Engineer: The target is an anti-sigma factor antagonist from Pseudomonadota.

Target sequence: MTEDFIHFDKNDELCIIYVSGEVDLSNSAEVRKTILSALKTTPEVVVNLAHVEYIDSSGIAAMVEGLQFANSHGKTFGLSKPSKQVRSILELARLDQVFRID

Starting binder: SYEFEKKLRGMLKPYIDKLDKVVAAIVKEMKSKNTDNKKLNKLLSQHRELMKKIFDTFEKEFKKRRHGKKVIRREMFKFFKKFNQ

Analyst: All structures and binding effects here are predicted, not measured.

Engineer: How should I16->Y/M30->W/N41->S rank against the parent, our starting binder?

Analyst: Below it in predicted binding. On helix 1, Y16 settles against target L92, and W30 against target L67, N71 and V98. But S41 on helix 2 gives up hydrogen bonds to target Q68 and S72, and binder I26, V27 and L40 lose their packing. Those losses may outweigh the gains.

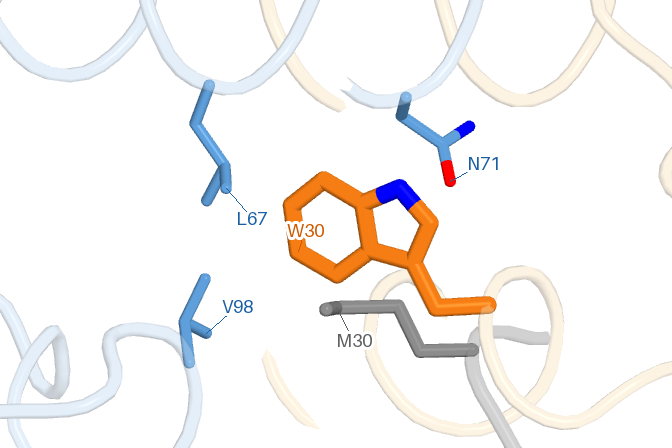
M30->W near target L67, N71 and V98, with the old side chain gray, the new orange and target residues blue. Here and below, any dashes link polar atoms that lie close in one sampled model; some don't hold up in repeat predictions, and the text doesn't count them.

Engineer: Does F55->L strengthen, weaken or preserve binding?

Analyst: Weakens it, by this estimate. On helix 2, phenylalanine spans target D56, S57 and I89. Leucine keeps only S57, so it probably covers too little of this patch.

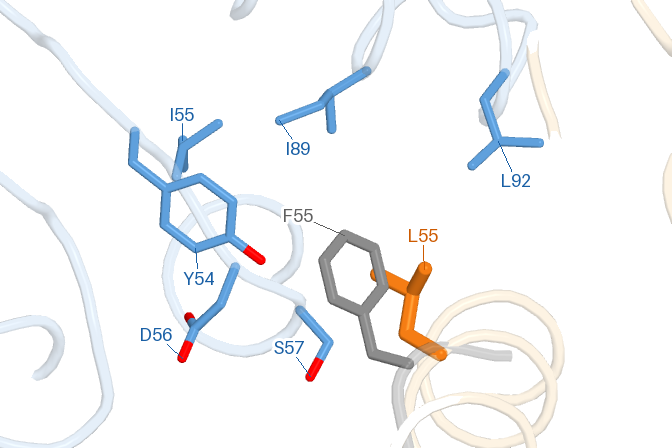
F55->L near target D56, S57 and I89.

Engineer: Which way does affinity move with F55->I?

Analyst: Sharply downward, as modelled. Isoleucine keeps only target D56, and binder N84 loses its hydrogen bond to target S88, though some contacts form elsewhere. A branched side chain seems a poor replacement for the flat ring.

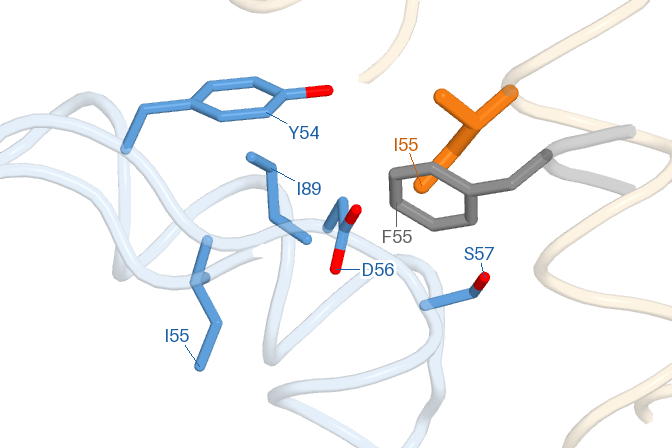
F55->I near target D56, S57 and I89.

Engineer: Where does M30->Q rank against the parent?

Analyst: Above it in predicted binding. Methionine only grazes target V98, whereas glutamine's amide hydrogen-bonds to its backbone, plausibly anchoring helix 1. Binder N37 and N41 also gain bonds to the target backbone at N71 and Q68. This variant becomes the parent.

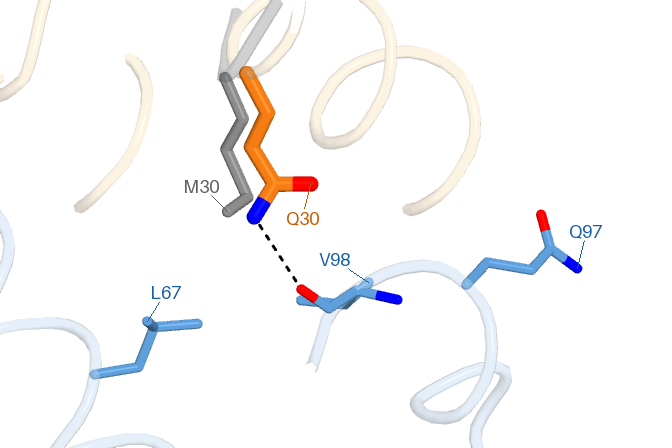
M30->Q near target L67, Q97 and V98.

Engineer: What is your estimate for V27->T/L40->N/N84->E?

Analyst: Predicted binding is preserved. On helix 1, threonine rests against target Q97 as the similarly shaped valine does. N40 on helix 2 eases away from target N71, and E84 on helix 3 drops a hydrogen bond to target R94, apparently at little cost. The parent stays.

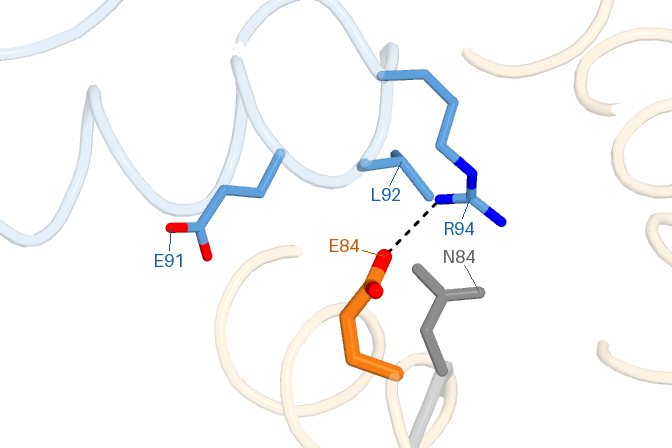
N84->E near target E91, L92 and R94.

Engineer: Which direction does affinity take with K52->N?

Analyst: Downward, in the prediction. Lysine on helix 2 hardly reaches target S57, while asparagine hydrogen-bonds to it. However, binder R48 and N84 lose their bonds to target Q68 and R94, so the new bond may come at the expense of the wider fit.

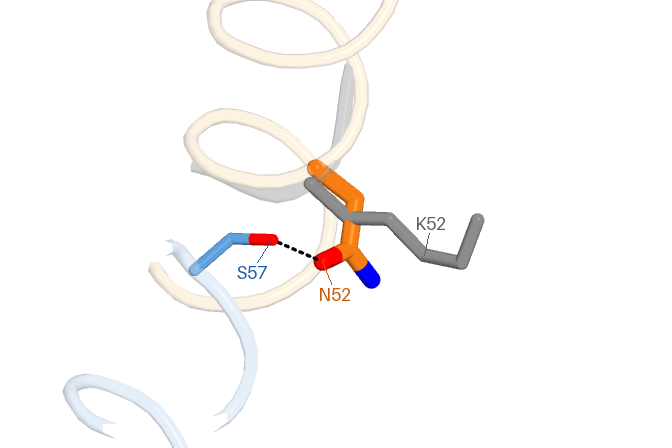
K52->N near target S57.

Engineer: How should K52->R rank?

Analyst: Level with the parent in predicted binding. Arginine remains long and positive and likewise only brushes target S57. It is not carried forward.

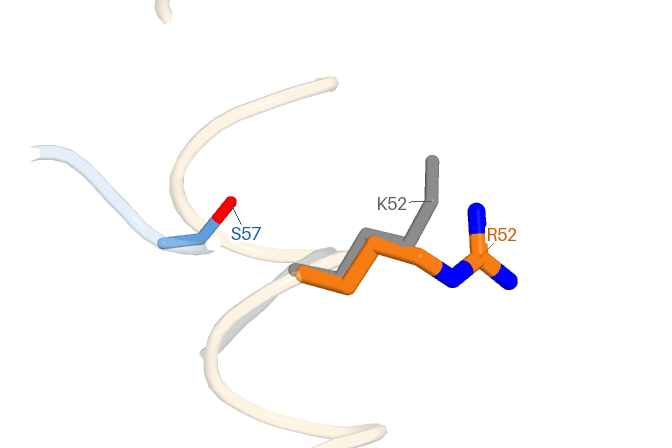
K52->R near target S57.

Engineer: Would E59->M strengthen, weaken or preserve binding?

Analyst: Preserve it, by this estimate. It removes a negative charge on helix 2 close to target D56, but methionine finds no lasting contact. The repulsion is probably minor, and the parent keeps E59.

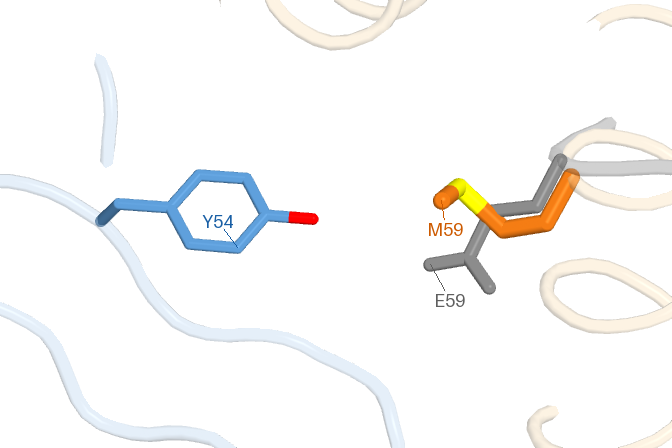
E59->M near target Y54.

Engineer: Where does affinity go with Q30->F/N37->Q/K52->S?

Analyst: Downward, as computed. F30 lies against target L67, N71 and V98 but cannot make glutamine's bond to the V98 backbone. Q37 on helix 2 still bonds to target N71, and S52 skims target S57, while binder N41 loses bonds to target Q68 and N71. Both variants with an aromatic at 30 trade hydrogen bonds for packing, though neither isolates the ring's effect.

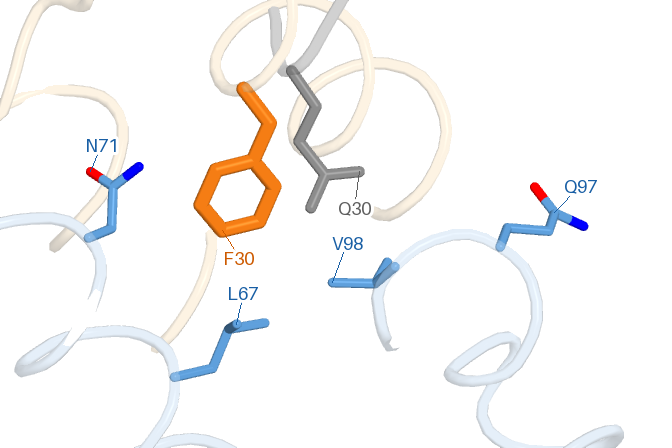
Q30->F near target L67, N71, Q97 and V98.

Engineer: How does F58->M/F77->L compare with the parent?

Analyst: It ranks higher in predicted binding. On helix 3, the parent's F77 meets only target Q85, whereas leucine also reaches Y54 and I89. Binder F80 gains target S88 and I89, suggesting a better seated helix. Neither residue at 58, on helix 2, keeps contact with the target, but an indirect contribution is possible. Both substitutions are kept.

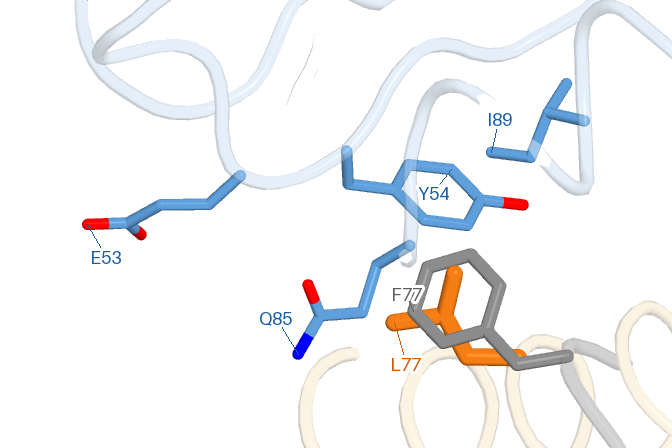
F77->L near target Y54, Q85 and I89.

Engineer: What do you expect K52->N/K69->A to do to binding?

Analyst: Weaken it, by this estimate. N52 again bonds to target S57 as binder R48 loses its bond to target Q68, and binder F55 slips off target I89. Alanine on helix 3 removes a positive charge loosely adjoining target E22 and D24. The result resembles K52->N alone, so alanine's share is unclear.

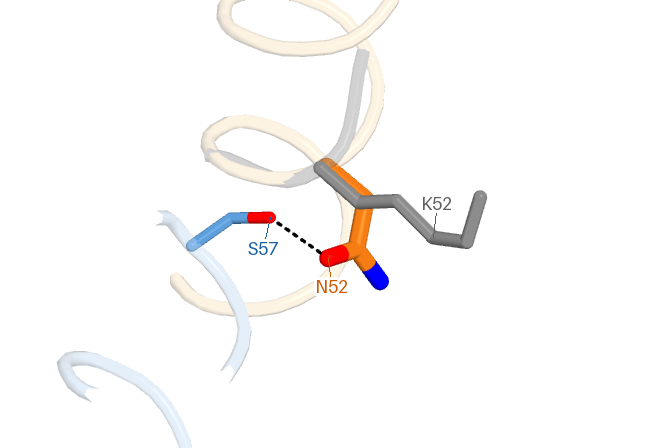
K52->N near target S57.

Engineer: Which way does N37->H move affinity?

Analyst: Predicted affinity stays about where it is. Histidine adds hydrogen bonding to target N71, which asparagine already engages, while binder F55 loses target I89. These changes may offset each other, and the parent stands.

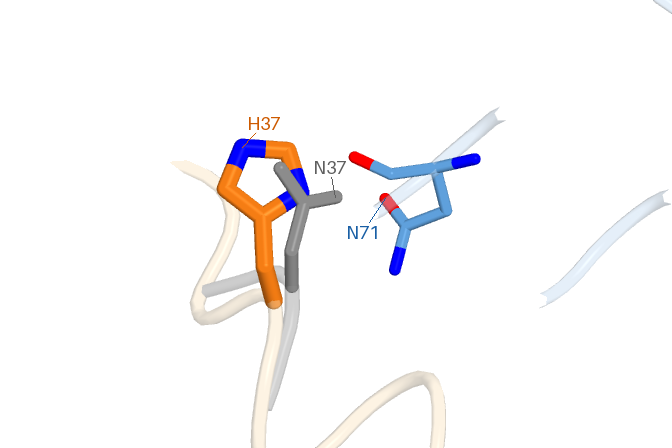
N37->H near target N71.

Engineer: Where should F55->E/R73->Y rank?

Analyst: Far below the parent in predicted binding. E55 bonds to target S57, but sacrifices the ring's packing, including on target I60 and I89, and puts a negative charge beside target D56. On helix 3, Y73 abandons salt bridges with target E22 and D24 for contacts with target D56, S57 and I89. Binder K70 picks up target E22, apparently too little compensation. Either substitution could be costly.

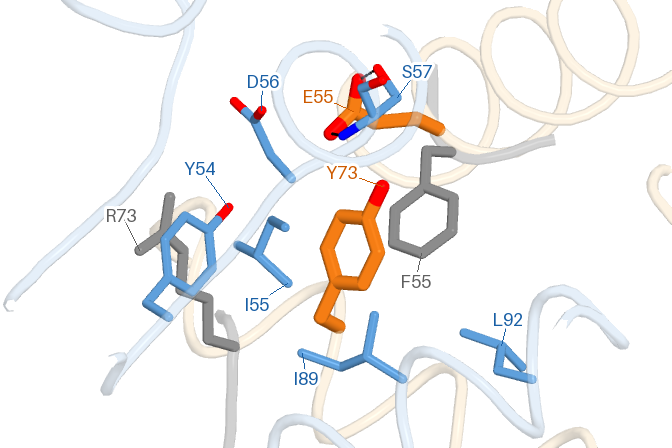
F55->E/R73->Y near target Y54, D56, S57 and I89, with the old binder laid onto the new pose.

Engineer: What is your best estimate for R48->K/F80->I/F83->L?

Analyst: Predicted binding strengthens, making this the parent. On helix 2, K48 retains arginine's packing, its salt bridge to target E65 and its bond to target Q68. On helix 3, I80 still covers target S88, I89 and L92, while L83 draws back from L92. Binder N84 gains a hydrogen bond to target E91, but the contacts do not clearly explain the improvement.

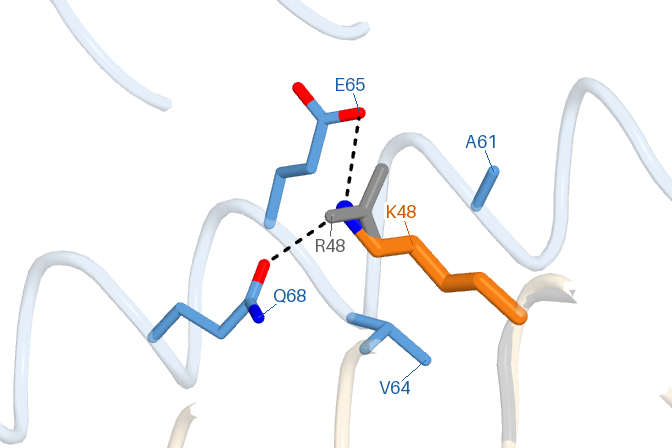
R48->K near target A61, V64, E65 and Q68.

Engineer: Which direction does affinity move with V23->H/M76->N?

Analyst: Downward, as modelled. H23 on helix 1 bonds to the backbone of target R94, and N76 on helix 3 to target Y54, which methionine only grazes. Yet binder positions 23 and 27 stop packing against target Q97, and binder L40 leaves target N71. The new bonds seem not to repay the disturbed fit.

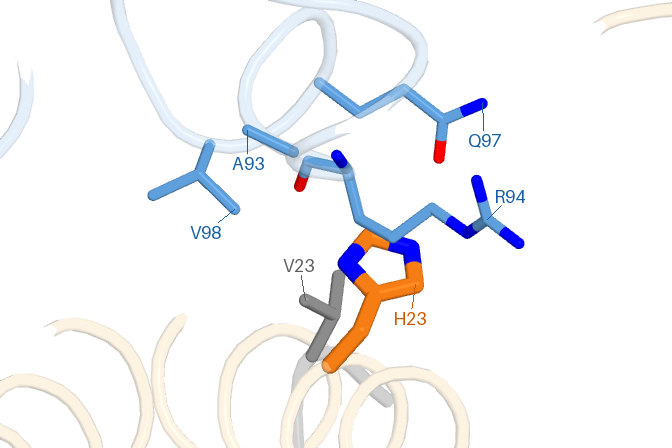
V23->H near target A93, R94, Q97 and V98.

Engineer: How should K48->T/K52->S/M76->I rank?

Analyst: Level with the parent in predicted binding, so it is not adopted. Short T48 keeps target A61 but loses V64, E65 and Q68. Binder positions 52 and 76 remain marginal to target S57 and Y54. The bond from position 48 to target Q68 thus looks dispensable, and its loss alone may not explain K52->N.

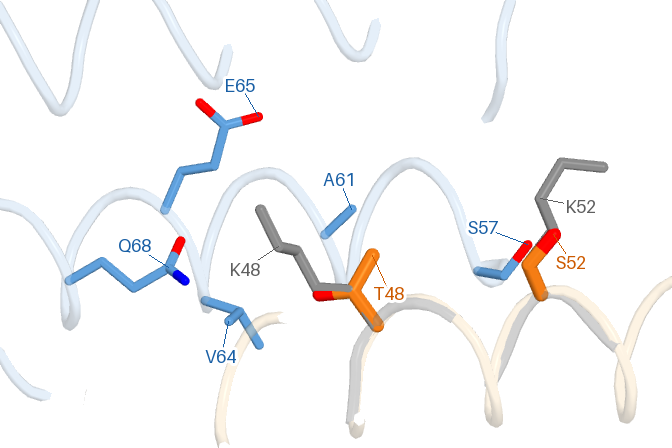
K48->T/K52->S near target S57, A61, V64, E65 and Q68.

Engineer: Which design is best overall?

Analyst: The one carrying M30->Q/R48->K/F58->M/F77->L/F80->I/F83->L. It is predicted to bind far better than the start, with a confidently modelled interface.

Final binder: SYEFEKKLRGMLKPYIDKLDKVVAAIVKEQKSKNTDNKKLNKLLSQHKELMKKIFDTMEKEFKKRRHGKKVIRREMLKFIKKLNQ

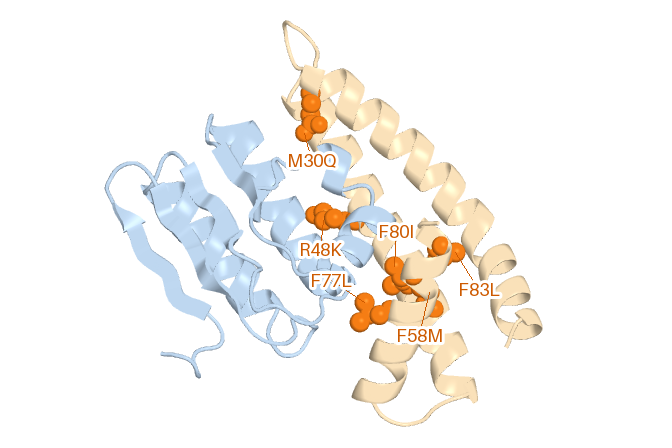
The final complex, with the target pale blue, the binder pale orange and side chains that differ from the start as orange spheres.

Engineer: What does this target want from a binder?

Analyst: The predictions favor phenylalanine at binder position 55, across target D56, S57, I60 and I89, and glutamine at 30, bonding to the backbone of target V98. Single substitutions support both.

Less directly, they favor aliphatic side chains at binder 77 and 80 around target I89, valine at 23 against target R94 and Q97, asparagine at 41 bonding to target Q68, N71 and S72, and arginine at 73 facing target E22 and D24. Binder positions 37, 48 and 59 allow some variation.

They disfavor leucine or isoleucine at 55 and asparagine at 52, and possibly an acid at 55 or an aromatic at 30. An added contact tends not to help when it displaces existing ones.